# Fitting a helical minibinder to a phage tail assembly protein

The starting design is a helical minibinder of 92 residues, set against a phage tail assembly protein from Acetobacteraceae, or possibly one domain of it.

Target sequence: MTKKNVKVIKFDEIEVGGVKYDNVTVRKPTFGEKYLPQKKFKTTPPSPEEFLDYQIQLACKITDLPVEVFMQLESNVGEEIIDFLN

Starting binder: DIFEEMIKEYKKKAIKSNIDEEMIPNFEEFSKEFEELLINQLRQALESGEVDEEYVKRRAIKKMEYFLKDNLVFLLLAQIELNKKKKKKKKN

Computed backbone of the complex, before any changes:
């Protein structure tokens, strides 16, 4: 039986553009989703700044959250999402 | 300590994978940069008391851990591309 690769994370309500968000479903990225972006890095390995930005972009892709919503999450919530992807 | 152990283990895996030592980054510089970036990212949360300095240090360690794990794969993929270029030149 495959292990559950989906997590629902609840958070205090955020409203952006009249839409309310209070939870998100996070799935595991595929190998390609996680590692194909390396072709867009300026260096190999990426700088720390590029790496942190890559993790945020991956998180938004996997959760389908607008970046504006993701950036308003409390820090512990945003990090919980990122921890699940790794 | 923990950080040194992570780097030591990363280097062992890179050597086993025949990754050129020149492609291995200066991890002391990267560690400092991760911490500085996180302090800037979390400045408002630090000022408001949502998080403290201990939290920032724990997150910096986690970010470095994630970087080391992903970077090994990034370097392996880069090496594969280099090998493809060598085969193309040899064939022509």
């Amino acid at each position: 039986m495959t292990k559950k690769n989906v997590k629902v994370i609840k958070f205090d309500e955020i409203e952006v553009g009249g839409v309310k968000y209070d939870n998100v479903t996070v799935r595991k990225p595929t190998f390609g989703e996680k590692y194909l972006p390396q072709k867009k890095f300026k260096t190999t390995p990426p700088s720390p700044e590029e790496f942190l930005d890559y993790q945020i972009q991956l998180a938004c892709k996997i959760t389908d959250l607008p970046v504006e919503v993701f950036m308003q999450l409390e820090s512990n919530v945003g990090e919980e999402i990122i921890d699940f992807l790794n | 300590d923990i950080f040194e152990e992570m780097i030591k283990e990363y280097k062992k895996k890179a050597i086993k994978s025949n990754i050129d030592e020149e492609m291995i980054p200066n991890f002391e510089e990267f560690s400092k940069e991760f911490e500085e970036l996180l302090i800037n990212q979390l400045r408002q949360a630090l000022e408001s008391g949502e998080v403290d300095e201990e939290y920032v240090k724990r997150r910096a360690i986690k970010k470095m851990e994630y970087f080391l794990k992903d970077n090994l794969v990034f370097l392996l993929l880069a090496q594969i591309e280099l090998n493809k270029k060598k085969k193309k030149k040899k064939k022509n």

All structures here are computed, and every effect on binding is a prediction, not a measurement.

The binder's second helix lays F30, F34 and L37 against the target's P48 and its neighbors. Its third helix sets F67 and F74 against target rings, including P46 and F51, while its R59 and K63 pair with the acidic target residue E79. Binder D70 forms a salt bridge with target K34 and a hydrogen bond with target Y35.

Every swap changes a binder residue, and each mutant is compared with its parent, the best design so far.

## 1. F74→E + L75→V

This mutant comes out far behind in the prediction. In the parent, F74 nestles among target Y35, Q38, F41, P46 and Y54, while L75 only grazes target T44. Putting a charge into that largely nonpolar patch is probably costly, but the mutant has no reliable placement and the swaps cannot be judged separately.

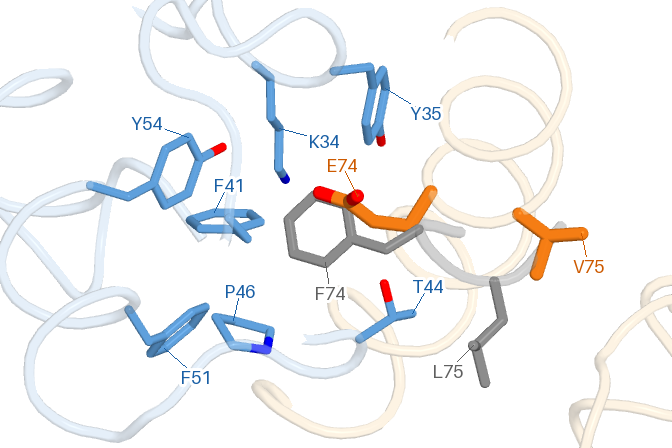
F74→E + L75→V near target Y35, F41, T44 and Y54, with old side chains gray, new ones orange and target residues blue. In every panel, a dashed line is a polar contact in that particular model; the text counts only contacts that most of the models share.

## 2. E33→F + D70→V

The modelled interaction gets weaker. The parent's E33 rests on target P48, and its D70 bonds with target K34 and Y35. Valine can make neither bond, but with no dependable pose, either swap could be responsible.

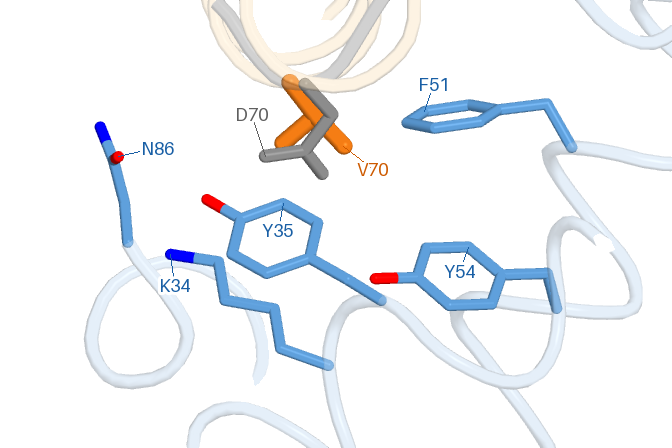
D70→V beside target K34, Y35 and F51.

## 3. S17→Q

Glutamine comes out ahead in the prediction and is carried into the new parent. Position 17, in the first helix, has no lasting target contact before or after, and binder F74 loses touch with target Q38. The contacts do not explain the gain.

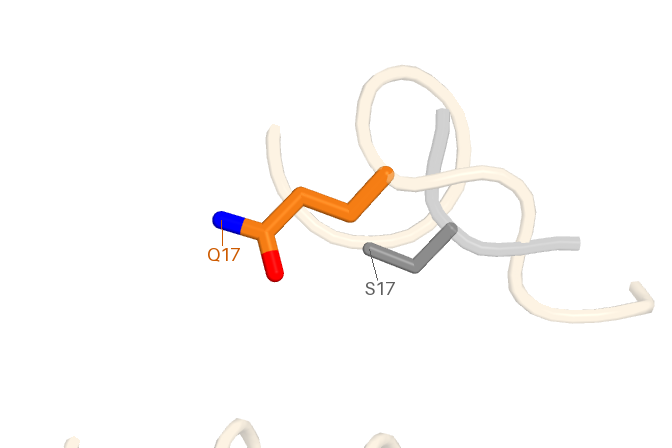
S17→Q, with no target residue near enough to draw.

## 4. K69→R

Predicted binding weakens. Arginine, on the third helix, adds hydrogen bonds to target N86 but, like lysine, holds a positive charge near target K34. Elsewhere, binder F27, F34 and K63 lose packing against target P45, F51 and L52, respectively, which may outweigh the new bonds.

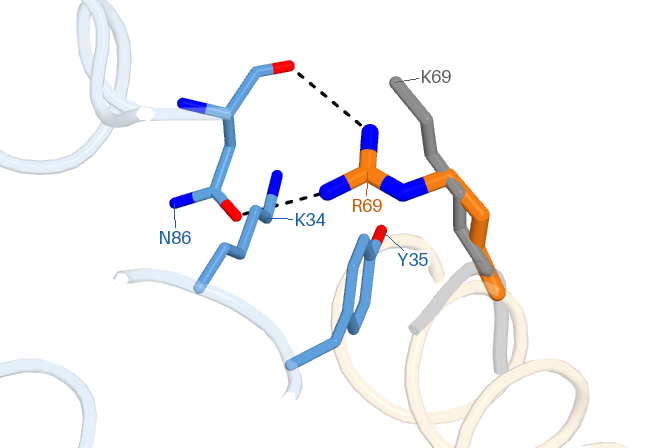
K69→R near target K34, Y35 and N86.

## 5. F30→H + D70→Y

The modelled interaction gets stronger, and both swaps join the parent. Where F30 touched only target P48, histidine also reaches T43, P46 and S47 and hydrogen-bonds to the backbone of P45 and P46. Its small polar ring seems suited to a proline-rich loop with exposed carbonyls.

Tyrosine 70 gives up the salt bridge but packs against target K34, Y35 and F51 and hydrogen-bonds to Q55 and N86. Binder Y55 and K62 also gain polar links to target E79 and D83, respectively. This mutant alone cannot divide the credit between the swaps.

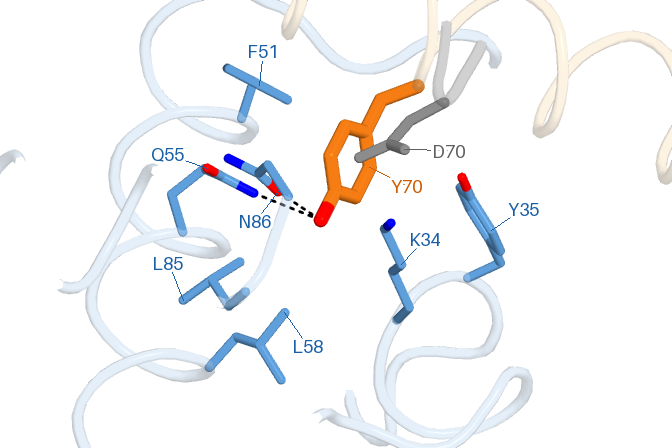
D70→Y among target K34, Y35, F51, Q55 and N86.

## 6. F27→N + Y70→K

The pair falls far behind in the prediction, with no trustworthy pose. The rings of F27, which lay on target P45, and Y70, which lay on target Y35 and F51, both disappear. Lysine might also be repelled by target K34, though neither swap is isolated.

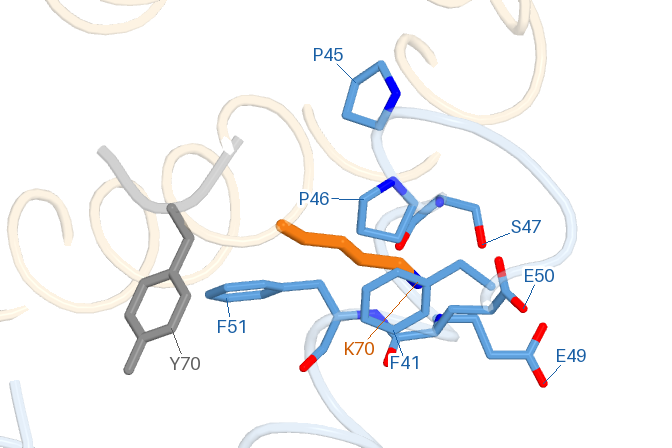
Y70→K, with the mutant overlaid on the parent's pose and target F41, P45, P46 and F51 drawn.

## 7. Y70→P + K86→R

Here the modelled interaction gets much weaker, and the binder's placement is uncertain. Binder K86 had no persistent target contact. Proline is the likelier cause, since it removes tyrosine's packing and hydrogen bonds and tends to kink a helix.

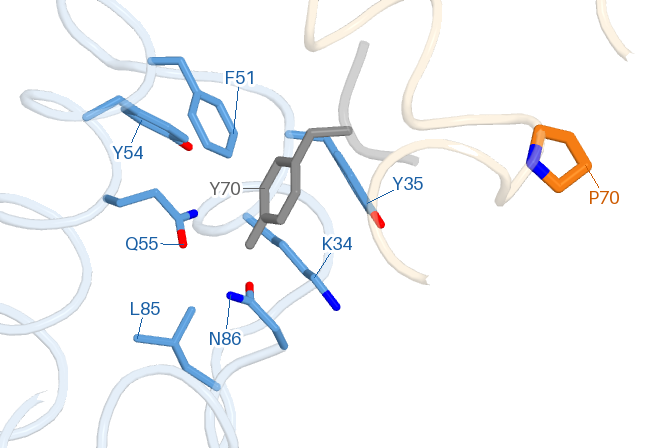
Y70→P near target K34, Y35 and F51, with the mutant overlaid on the parent's pose.

## 8. Y70→D

Restoring aspartate puts the design far behind in the prediction. Its bonds to target K34 and Y35 return, but those to Q55 and N86 go. The pose shifts, and binder H30 loses its hydrogen bonds to the target loop. In this background tyrosine matters, perhaps by favoring a placement that also suits H30.

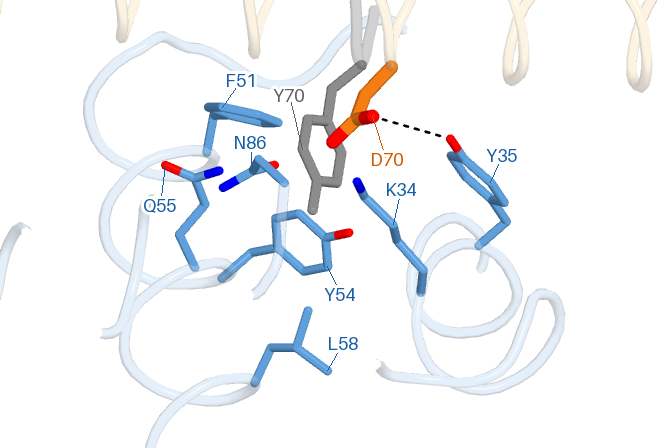
Y70→D among target K34, Y35, F51 and Q55.

## 9. L75→A

The modelled interaction weakens sharply. Leucine, on the third helix, now covers target T44 and P45, whereas alanine scarcely reaches T44. Binder M23 and N71 gain contacts with the same loop, apparently without making up for the lost packing in this setting.

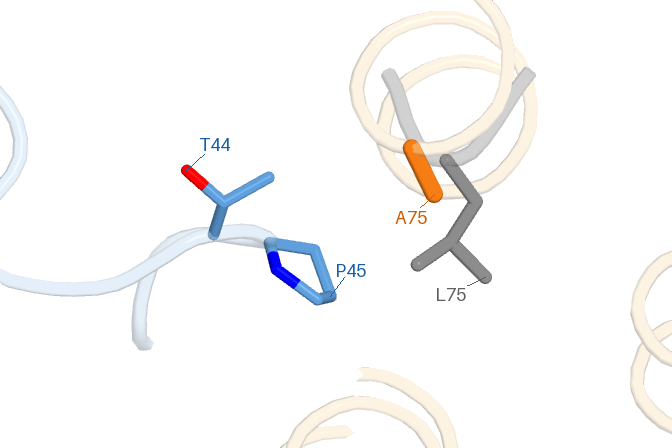
L75→A beside target T44 and P45.

## 10. L75→F

Phenylalanine comes out behind in the prediction. It keeps contact with target P45 but loses T44, while binder F27 leaves P45 and binder H30 loses its bond to that residue's backbone. The rigid ring may crowd the loop.

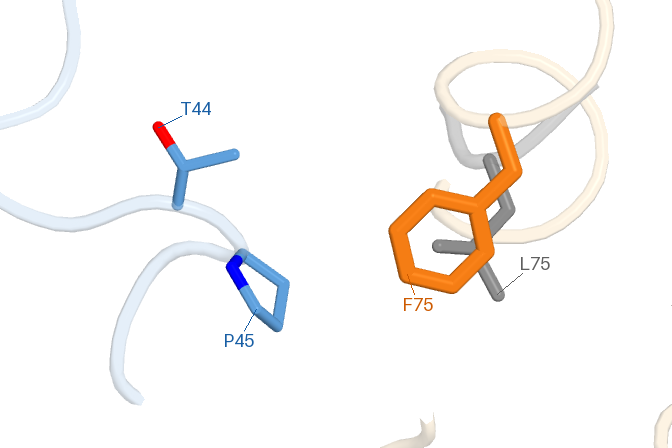
L75→F beside target T44 and P45.

## 11. N26→F

Predicted binding drops steeply. Asparagine, on the second helix, only brushes target T44 and P45, while phenylalanine packs against P45. Binder F27 loses its place there, and binder H30 loses its T43 contact and its bond to the P45 backbone. The new contact seems to come at its neighbors' expense.

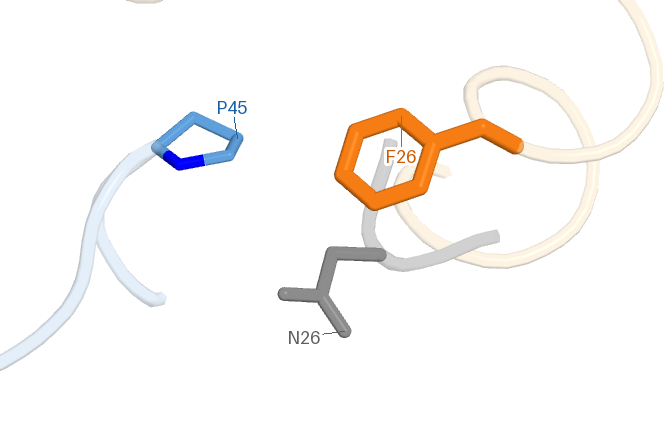
N26→F near target P45, with the parent overlaid on the new pose.

## 12. F34→Y

With tyrosine, the modelled interaction gets weaker. Both rings pack from the second helix onto target P48 and L52, so the contacts offer no clear cause. The added hydroxyl may lack a partner on this nonpolar surface.

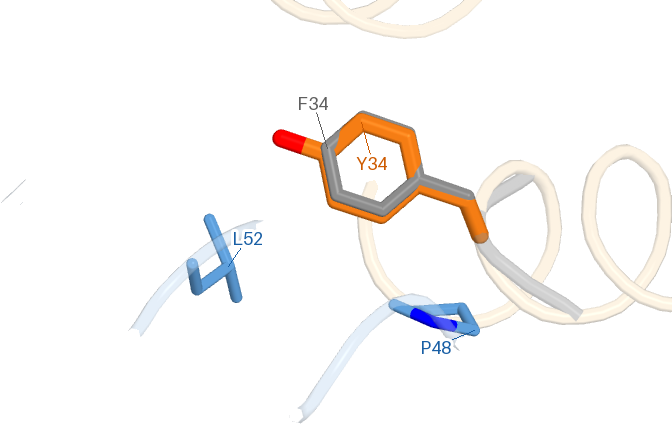
F34→Y against target P48 and L52.

## 13. N71→R

This swap comes out behind in the prediction. Arginine keeps asparagine's contact with target P45 and adds a hydrogen bond to the P46 backbone. Its length may disturb other residues, since binder H30, Y55 and Y70 lose contacts with target P46, E79 and Q55, respectively.

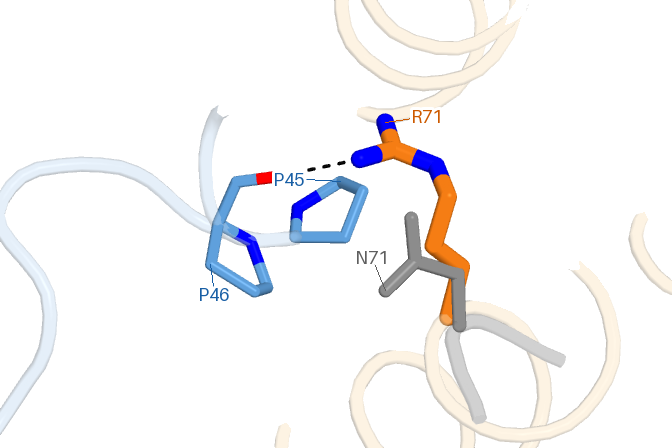
N71→R beside target P45 and P46.

## 14. Y55→E

The modelled interaction becomes weaker. Binder Y55, on the third helix, hydrogen-bonds to target E79, whereas glutamate finds no steady partner. An acid probably suits this acidic patch poorly, offering like charge in place of a hydrogen-bond donor.

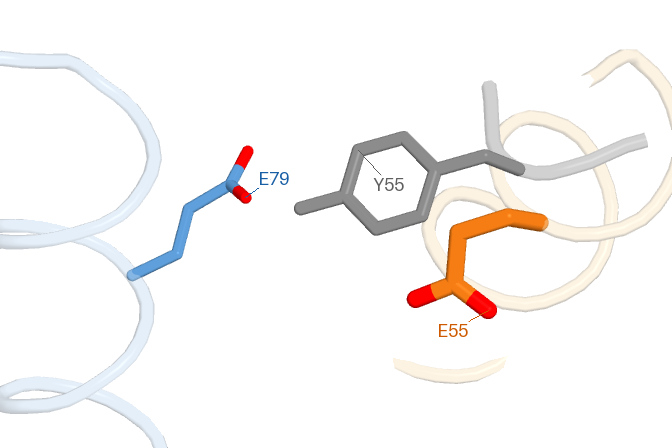
Y55→E near target E79.

## 15. F27→V

The prediction is essentially unchanged, and the parent stays. Valine packs on target P45 as phenylalanine did, and binder M23 and N26 pick up loop contacts. A smaller nonpolar side chain appears sufficient here.

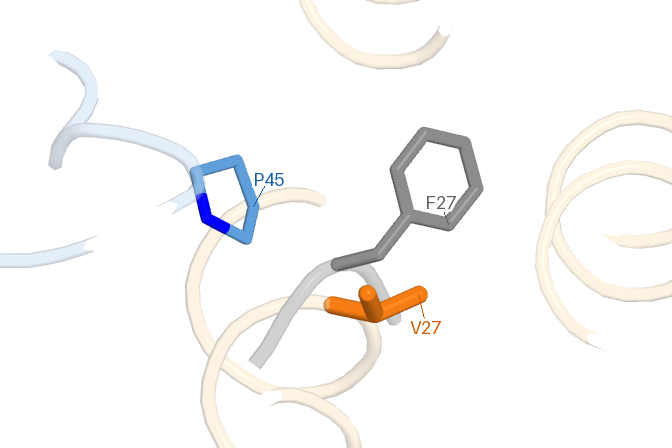
F27→V against target P45.

## 16. Y70→D + L75→A

Together these swaps come out about level in the prediction, and neither is kept. Aspartate again bonds with target K34 and Y35, and alanine again hardly reaches target T44. Binder N26 and N71 gain hydrogen bonds to the loop's backbone, and H30 keeps its own.

Each swap alone carried a large predicted penalty, so their effects do not add. The pair may allow a different fit, though the contacts do not fully account for it.

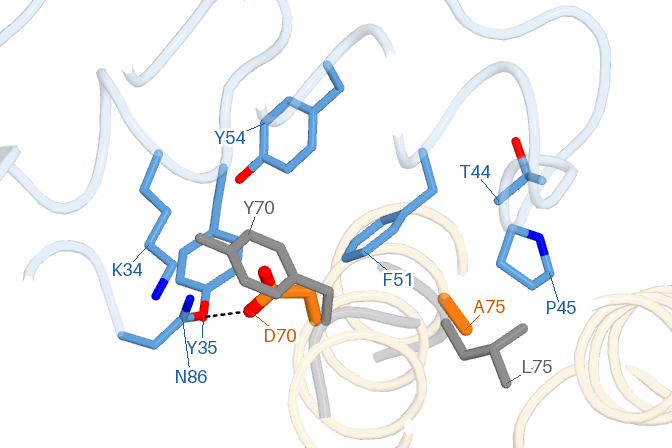
Y70→D + L75→A near target K34, Y35, T44 and P45.

## 17. N71→V

Valine leaves the modelled interaction about as strong as before, and the parent is retained. Like asparagine, it rests against target P45. Given the arginine result, compactness may matter more than polarity here.

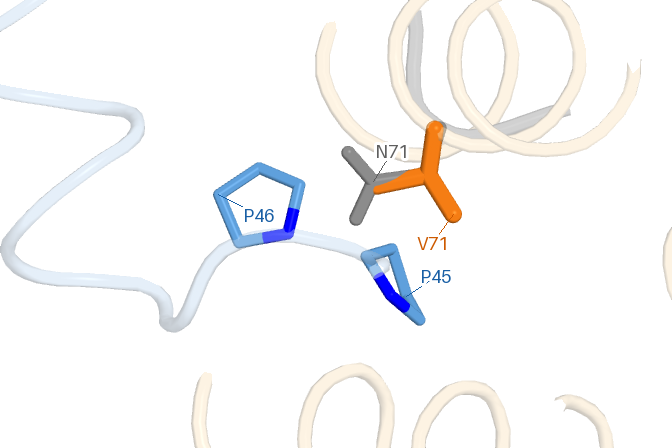
N71→V beside target P45 and P46.

## 18. P25→D

Aspartate comes out ahead in the prediction and is kept. Neither residue at this second-helix position holds a steady target contact in this comparison. Nearby, binder M23 gains packing on target T44, and binder N26 bonds to that residue's backbone. Binder Y70 trades its contacts with target Q55 for a hydrogen bond to the backbone of target K34. The benefit is probably indirect, perhaps a change in how the helix meets the loop.

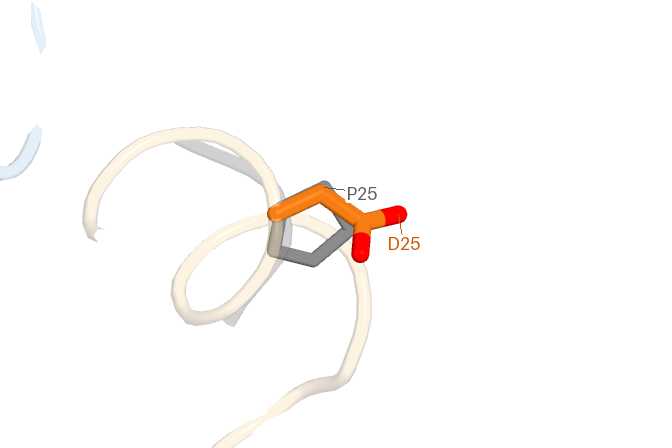
P25→D, with no target residue near enough to draw.

## What the predictions favor

The best design carries S17→Q + P25→D + F30→H + D70→Y. It comes out far ahead of the start in the prediction, with a confidently modelled interface.

Final binder: DIFEEMIKEYKKKAIKQNIDEEMIDNFEEHSKEFEELLINQLRQALESGEVDEEYVKRRAIKKMEYFLKYNLVFLLLAQIELNKKKKKKKKN

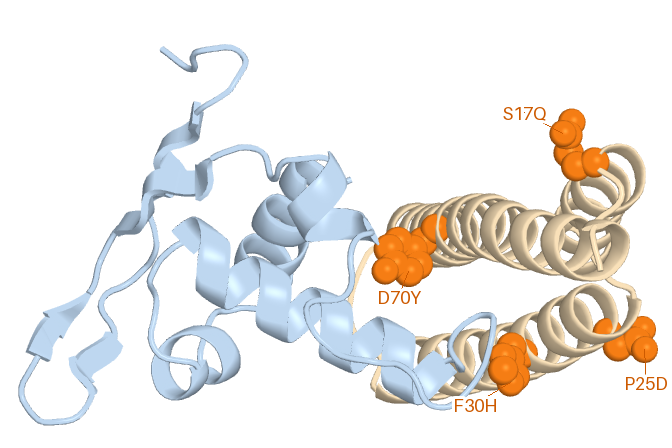
The final complex, with the target pale blue, the binder pale orange and side chains that differ from the start as orange spheres.

Along the target's loop from T43 to P48, the predictions favor close packing with backbone hydrogen bonds, supplied by binder N26, H30 and N71. Binder position 27 accepts phenylalanine or valine, 71 accepts asparagine or valine, and 75 prefers leucine when tyrosine occupies 70.

The target's aromatic patch of Y35, F41, F51 and Y54 takes rings from binder F67, Y70 and F74, although aspartate at 70 does about as well when paired with alanine at 75. Target P48 and L52 favor phenylalanine over tyrosine at binder position 34. The acidic target residues E79 and D83 are met by positive charges and hydrogen-bond donors from binder Y55, R59, K62, K63 and Y66.

The predictions argue against phenylalanine at binder 26 or 75, arginine at 69 or 71, and an acid at 55. Less certainly, since these swaps came in pairs, they also disfavor an acid at 74 and valine, lysine or proline at 70. An added hydrogen bond or ring is no assurance of a predicted gain when neighboring contacts are lost.